A proline sat in the middle of the loop that formed much of this binding site, between a tyrosine and a serine, with a histidine and an arginine on nearby strands. The target was a putative S-adenosylmethionine-dependent methyltransferase from Lactobacillales, possibly a single domain of it, and the binder was a nanobody (VHH).

Target sequence: MANLDLQFADKRKYDHVLDIGVGNGATTKYISTHFFCNSIIGIDISEKAIEQAKTKNLENNIRFEKRDIKETQYPSESFELICAFQNHFHWEDLHQSFLEIKRIMSKDGILL

Starting nanobody: QVQLQESGGGLVQPGGSLRLSCAASGFTVSDAYVGWFRQAPGKEREFVAASIESLGLTNYADSVKGRFTISTDNAKNTVYLQMNSLNSGDTAVYYCAAAERKDHLKLRPEDVDYWGQGTQVTVSS

In silico complex, binder last:
């Protein structure tokens, strides 16, 4: 399932991409090397994770911001690709988090 | 007392370039949803490009992607539209637009709070 979704994603160029849970930066590098992305925004609720990600990642098209996935404050339908590869599902309110992801994902967007 | 003042329109040959400017007063362009619409004679006003600088988000109409670039100069509180590889289909009055609410990435005419007066762009041989 996930491998098939990635195959279809590889054939598409994405304008704005969201990486949820920046962790050690591995998912951000995976996204930047396996997808054609005009911009990538990485978010995490941990300020420390964001600071570490900023120092480790030097690509011009990537931004990192401290944001809560339950209420990101991005406009509706902002992202054509949303990635939650990190196995850190400690979202206190999974329902609210999923509703926010659904809100900010474009109509033809892909959640991985 | 919000004002949007466009400039930079004119006559240009096919394949040429033109840069439109929109000087804003009464609000800060980097925090607002700012952009450009255009209207050709006999047609409806259509979206061209918009950005929210503070969020790093931009959106372009499919017909202008790769040819037009929206940008801002925060020190001058000005929004620009760089138009390259112009063709006859780009002939229109171009309007600067601003919205204080950022509910949707796609800026719609009904969501626009402030319009400029328009500047004419004519692409002809």
């Amino acid at each position: 399932m996930a491998n098939l979704d990635l195959q279809f994603a590889d054939k598409r160029k994405y304008d704005h991409v969201l990486d949820i849970g920046v962790g050690n930066g591995a998912t951000t590098k995976y996204i930047s090397t396996h997808f054609f992305c005009n911009s990538i925004i990485g978010i995490d609720i941990s300020e420390k994770a964001i600071e570490q990600a900023k120092t480790k990642n030097l690509e011009n098209n990537i931004r990192f911001e401290k944001r809560d996935i339950k209420e990101t404050q991005y406009p509706s339908e902002s992202f054509e690709l949303i990635c939650a590869f990190q196995n850190h599902f400690h979202w206190e309110d999974l329902h609210q988090s999923f509703l926010e992801i659904k809100r900010i994902m474009s109509k033809d967007g892909i959640l991985l | 007392q919000v004002q949007l003042q466009e400039s930079g329109g004119g006559l240009v040959q096919p394949g040429g370039s033109l840069r439109l400017s929109c000087a804003a007063s009464g609000f800060t362009v980097s925090d607002a949803y700012v952009g450009w619409f255009r209207q050709a004679p006999g047609k409806e006003r259509e979206f061209v490009a918009a950005s929210i600088e503070s969020l790093g988000l931009t959106n372009y109409a499919d017909s202008v992607k790769g040819r037009f670039t929206i940008s801002t100069d925060n020190a001058k509180n000005t929004v620009y539209l760089q138009m390259n590889s112009l063709n006859s289909g780009d002939t229109a009055v171009y309007y600067c637009a601003a919205a204080e609410r950022k509910d949707h990435l796609k800026l719609r005419p009904e969501d626009v709070d402030y319009w400029g007066q328009g500047t004419q762009v004519t692409v002809s041989s």

All structures and binding outcomes here were computed, and none was measured. Numbering is sequential along each chain and follows no antibody scheme.

In the starting model, the binder's CDR2 laid L55 and L57 against that proline, target P75, with L57 also reaching target H16. Binder S54 and T58 made backbone hydrogen bonds to target R63 and H16, respectively. In CDR3, D103 and L105 paired their backbones with that of target S76, while H104 rested against S76 and L105 against target S78.

## Mutant 1: positions 53, 58, 103 and 105

Changing the binder from E to W at position 53, T to D at position 58, D to Y at position 103 and L to Y at position 105 was predicted to impair binding severely. Three of the replaced residues had formed backbone hydrogen bonds with target H16 or S76, and the mutant could not be placed reliably. The new side chains may have disturbed that alignment, but no single mutation could be blamed.

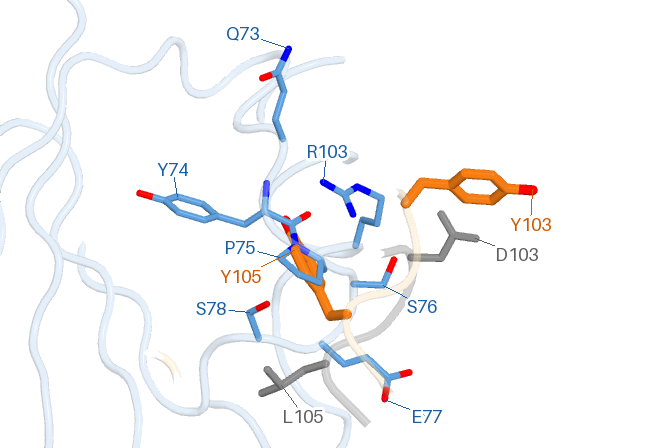
L to Y at position 105 and D to Y at position 103, laid onto the earlier pose, with old side chains gray, new ones orange and target residues, including P75 to S78, blue. Only one of the repeated predictions is pictured each time, with dashes for its possible hydrogen bonds; some don't hold up in repeat predictions, and the text doesn't count them.

## Mutant 2: position 55

L to Y at position 55 was predicted to be harmless, with no real gain. The leucine had touched target P75, whereas the larger ring also reached R67 and Y74. There seemed to be room for an aromatic side chain, but the starting design remained the running best.

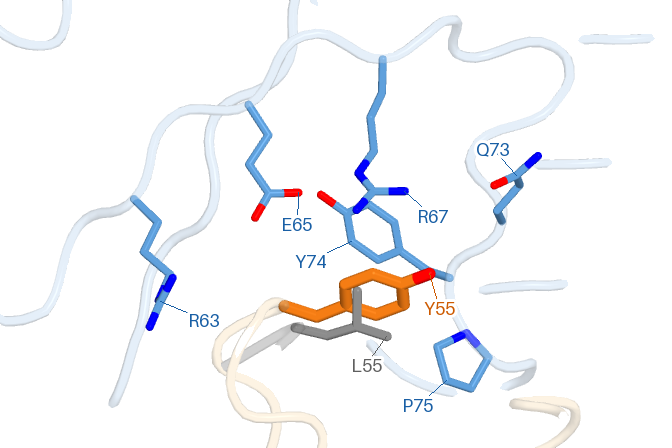
L to Y at position 55, with target residues including R67, Y74 and P75.

## Mutant 3: position 57

With L to N at position 57, the nanobody was predicted to bind far more weakly. The leucine had lain against target H16 and P75, and no dependable complex emerged without it. Asparagine is similar in size but polar, so the likely loss was a nonpolar surface covering those two rings.

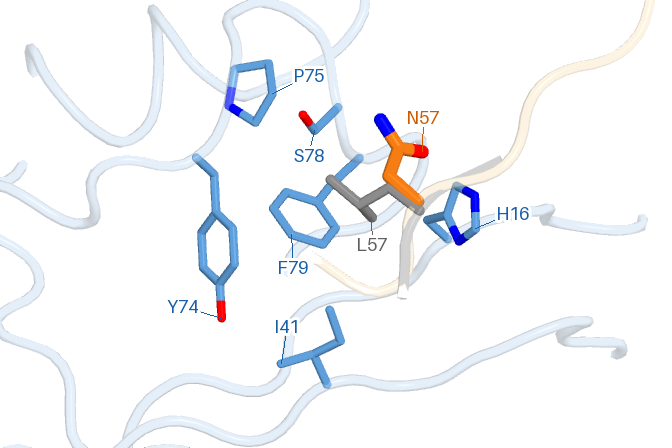
L to N at position 57, laid onto the earlier pose, with target residues including H16, I41 and P75.

## Mutant 4: position 54

The mutant carrying S to Y at position 54 underperformed badly in silico. The serine had made a backbone hydrogen bond to target R63, while the tyrosine version had no trustworthy placement. A bulky ring may have altered the shape of CDR2, though the contacts did not establish a cause.

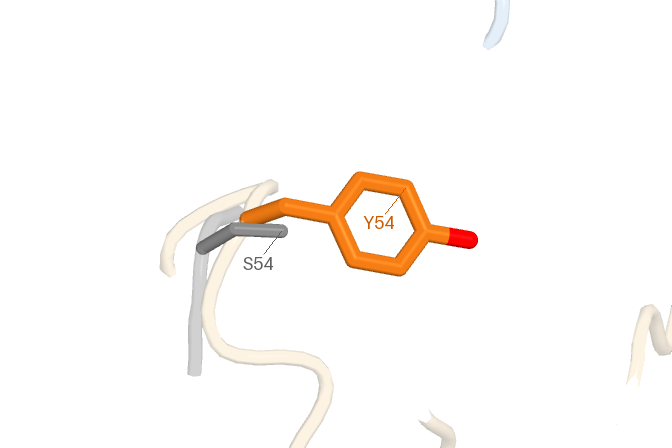
S to Y at position 54, with no target residue near enough to be drawn.

## Mutant 5: positions 53 to 56

Together, E to L at position 53, S to I at position 54, L to F at position 55 and G to A at position 56 were predicted to be very harmful. This stretch had met target R63 and P75 and brushed H16, and its position became uncertain after the change. Making the whole segment more hydrophobic may have cost it the shape those contacts required.

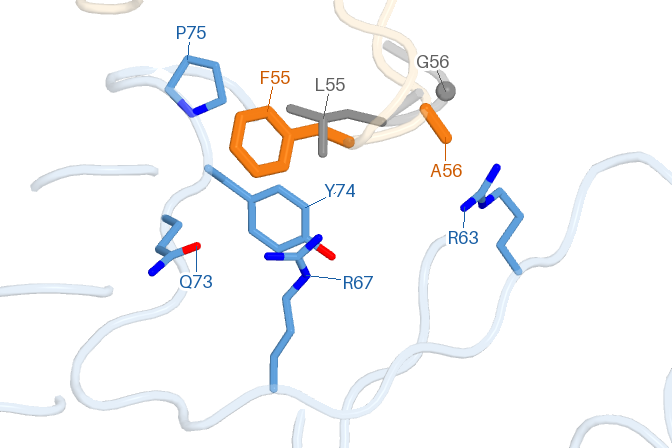
L to F at position 55 and G to A at position 56, with target residues including R63, Y74 and P75.

## Mutant 6: position 105

L to I at position 105 was predicted to improve binding, and this mutant became the running best. Isoleucine kept the backbone pairing with target S76 and the contact with S78, and added contact with E77. Next door, binder H104 gained both packing and a hydrogen bond with target E77. Isoleucine branches closer to the backbone than leucine and favors an extended chain, which may have settled CDR3 along the target loop.

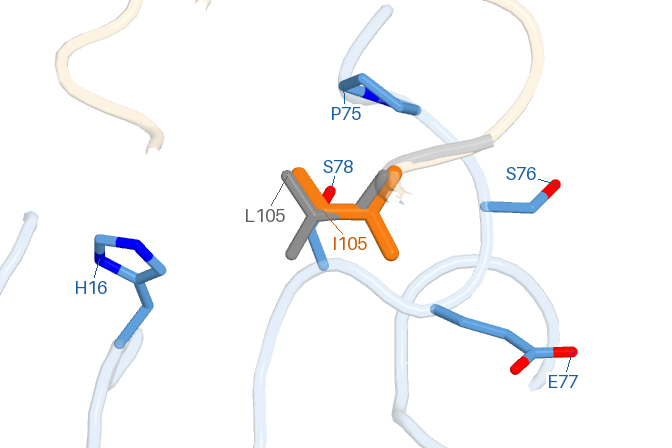
L to I at position 105, with target H16 and P75 to S78.

## Mutant 7: position 56

G to V at position 56 was predicted to weaken binding greatly relative to the new running best. The glycine had only grazed target H16, S39 and R63, yet the valine mutant found no convincing fit. Glycine can adopt backbone angles that valine cannot, so its value probably lay in letting CDR2 turn.

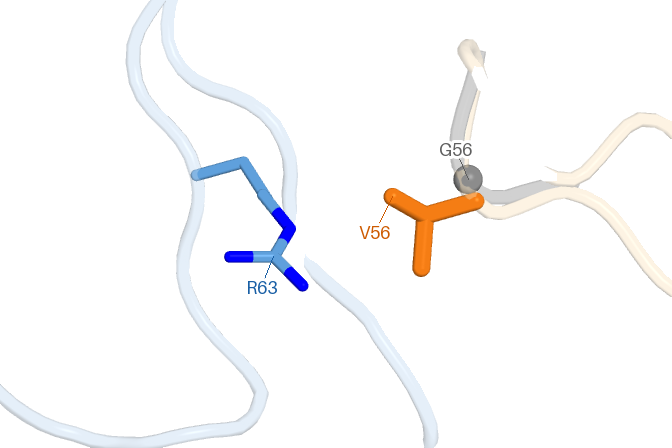
G to V at position 56, with target R63.

## Mutant 8: position 55

L to F at position 55 left predicted binding about the same, and the running best was unchanged. In that design the leucine leaned on target Y74, while phenylalanine spread across R67, Q73, Y74 and P75. As with tyrosine, a wider footprint brought no evident advantage.

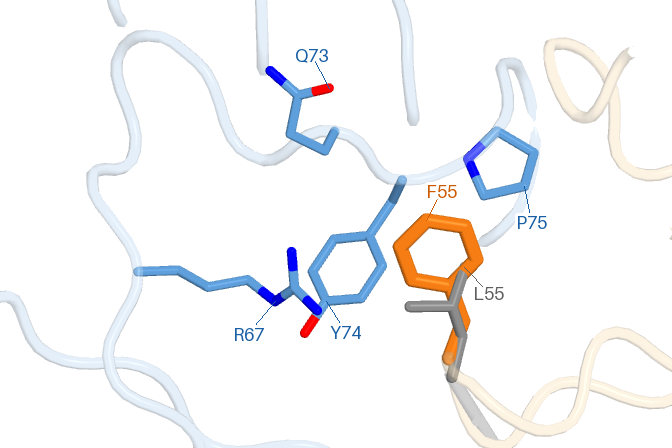
L to F at position 55, with target R67, Q73, Y74 and P75.

## Mutant 9: position 105

A large loss of binding was predicted for I to P at position 105. The isoleucine had paired with the backbone of target S76 and touched E77 and S78, but the proline mutant gave no reliable complex. Proline lacks an amide hydrogen and restricts the chain, either of which could have broken that pairing.

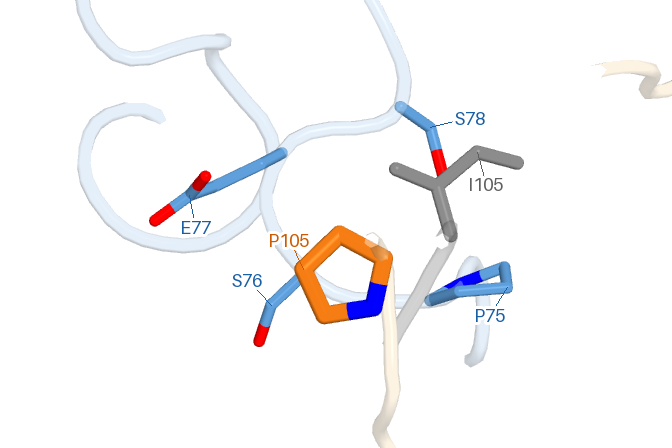
I to P at position 105, with target P75 to S78.

## Mutant 10: positions 53, 55, 102 and 105

Combining E to P at position 53, L to Y at position 55, K to M at position 102 and I to Y at position 105 gave a mutant that greatly underperformed in silico. Binder L55 and I105 had sat against the target loop, while E53 and K102 were peripheral. The new contacts could not be read with confidence. Tyrosine at position 55 had been tolerated alone, which pointed toward the other mutations or their combination.

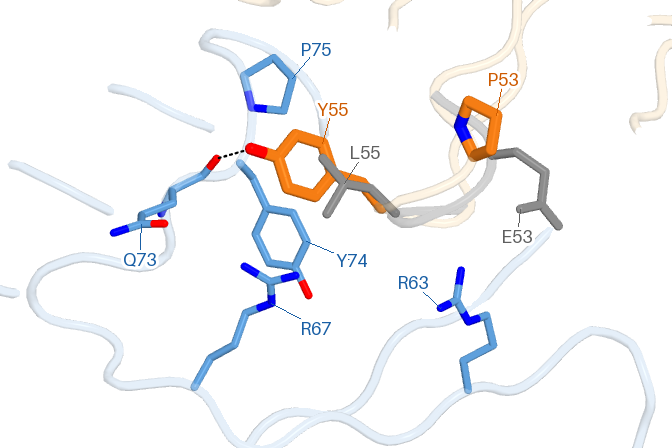
L to Y at position 55 and E to P at position 53, with target residues including R63, Y74 and P75.

## Mutant 11: positions 53, 54, 56 and 103

The set of E to D at position 53, S to A at position 54, G to P at position 56 and D to E at position 103 was predicted to be highly harmful. The three CDR2 residues had skimmed target R63, and binder D103 had bonded to target S76. No clear binding mode survived. Losing the flexible glycine was a plausible cause, given mutant 7, but it was not isolated here.

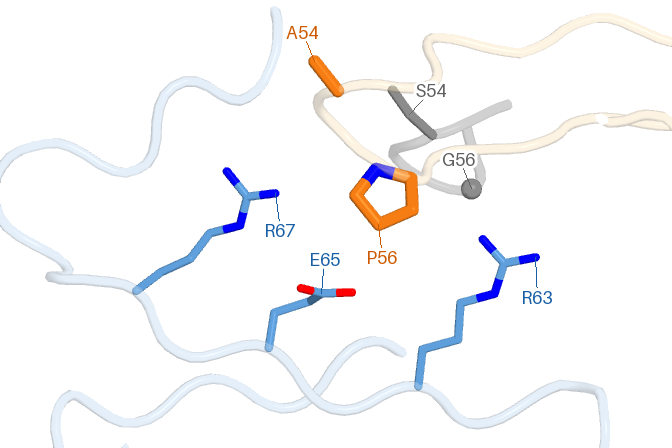
G to P at position 56 and S to A at position 54, with target R63, E65 and R67.

## Mutant 12: position 54

S to D at position 54 was predicted to be neutral and was not carried forward. In the running best, the serine only brushed target R63 and E65, whereas aspartate made a backbone hydrogen bond to R63. No salt bridge appeared despite the opposite charges. Set beside the tyrosine result, this suggested that a small polar residue suited the position.

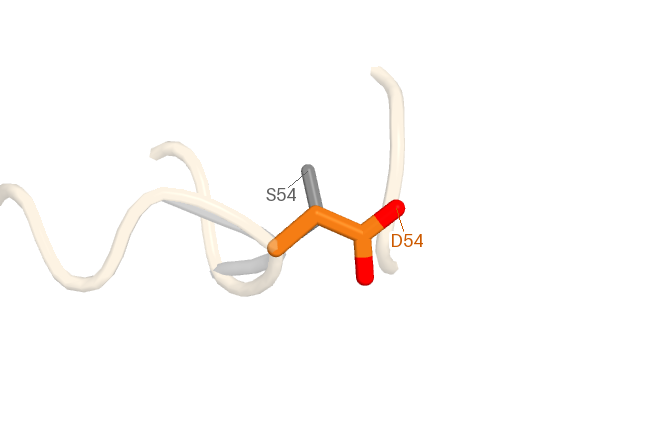
S to D at position 54, with no target residue close enough to appear.

## Mutant 13: positions 52, 56, 102 and 105

With I to M at position 52, G to N at position 56, K to N at position 102 and I to T at position 105, the binder was predicted to bind much more weakly. Binder I52 and K102 had made only glancing contact with target P75, and the mutant had no credible docking arrangement. Threonine kept isoleucine's branching but offered less nonpolar surface to target E77 and S78. That change or the loss of the glycine could have contributed.

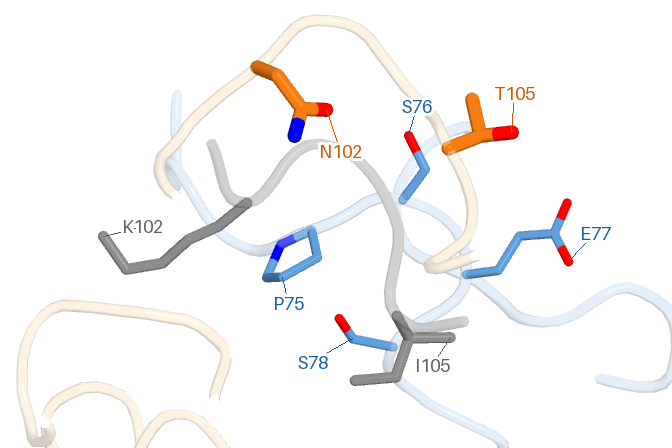
I to T at position 105 and K to N at position 102, laid onto the earlier pose, with target P75 to S78.

## Mutant 14: positions 32, 33, 55 and 102

The mutant with A to G at position 32, Y to Q at position 33, L to F at position 55 and K to E at position 102 outperformed the running best in silico, and all four mutations were carried forward. Where leucine had touched target Y74, phenylalanine covered Q73, Y74 and P75 and made a backbone hydrogen bond to R63. The two CDR1 positions had no lasting target contact before or after, and position 102 still only grazed target P75. Phenylalanine alone had been neutral, so the gain belonged to the combination, and the contacts did not fully explain it.

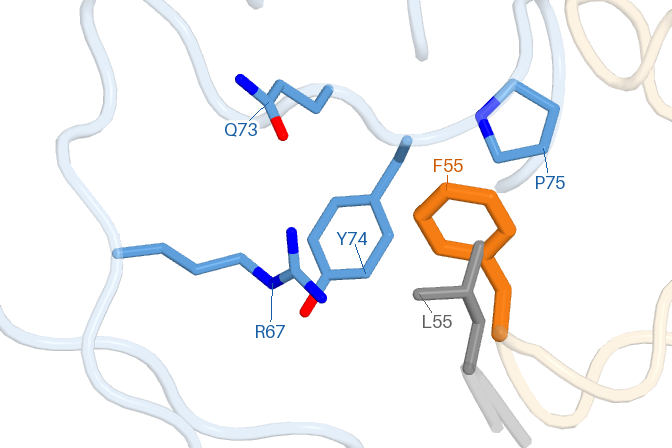
L to F at position 55, shown with target R67 and Q73 to P75.

## Mutant 15: positions 55, 56, 57 and 105

F to W at position 55, G to S at position 56, L to R at position 57 and I to V at position 105 were together predicted to impair binding sharply. The old residues had supplied much of the packing against target H16 and Q73 to S78, and the mutant could not be positioned with any certainty. Earlier single mutations made the loss of L57 or G56 a reasonable suspect, particularly with a charged arginine replacing a nonpolar contact.

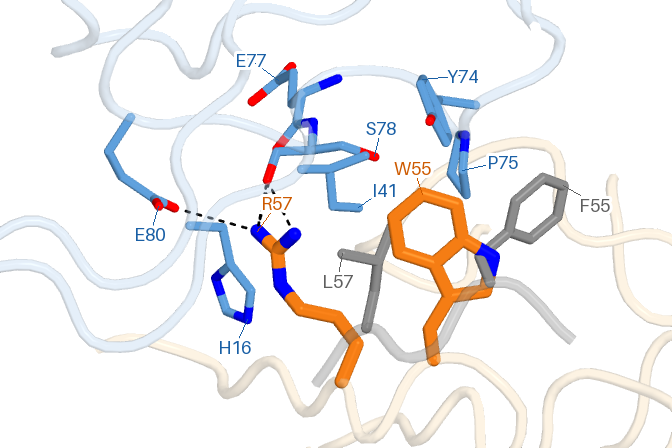
F to W at position 55 and L to R at position 57, with target residues including H16, Y74 and P75.

## Mutant 16: positions 53, 101, 102 and 105

A mutant bearing E to P at position 53, R to K at position 101, E to M at position 102 and I to Y at position 105 was predicted to bind more weakly and was set aside. Tyrosine retained the backbone pairing with target S76 and the contacts with E77 and S78. The other three positions had little or no target contact in either design, so the contacts left the decline unexplained.

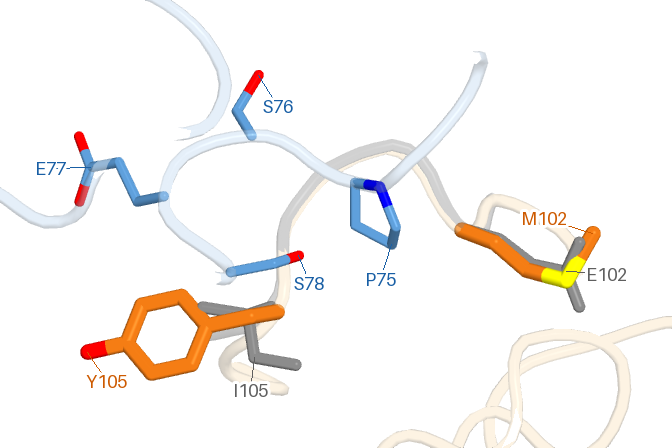
I to Y at position 105 and E to M at position 102, with target P75 to S78.

## The overall best

Mutant 14 was the overall best and was predicted to bind far more tightly than the start, with moderate confidence in its modelled interface. It carried A to G at position 32, Y to Q at position 33, L to F at position 55, K to E at position 102 and L to I at position 105.

Final nanobody: QVQLQESGGGLVQPGGSLRLSCAASGFTVSDGQVGWFRQAPGKEREFVAASIESFGLTNYADSVKGRFTISTDNAKNTVYLQMNSLNSGDTAVYYCAAAEREDHIKLRPEDVDYWGQGTQVTVSS

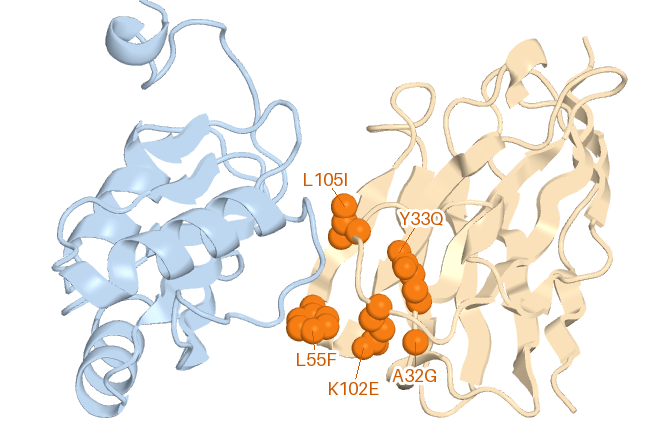
The whole final complex, with the target pale blue, the binder pale orange and the side chains that differ from the start as orange spheres.

## What the target wanted

The predictions favored a binder that paired backbones with target S76 through positions 103 and 105 and surrounded target P75 with nonpolar side chains at positions 52, 55 and 57. Isoleucine was the best residue tried at position 105, where it and binder H104 both engaged target E77. Leucine suited position 57, spanning target H16 and P75 beside the backbone hydrogen bond from binder T58 to H16. Position 55 accepted leucine, phenylalanine or tyrosine, and phenylalanine came with a gain only alongside binder G32, Q33 and E102.

The models also favored keeping glycine at position 56 and a small polar residue, serine or aspartate, at position 54. The clearest things to avoid were tyrosine at position 54, valine at position 56, a polar residue such as asparagine at position 57 and proline at position 105.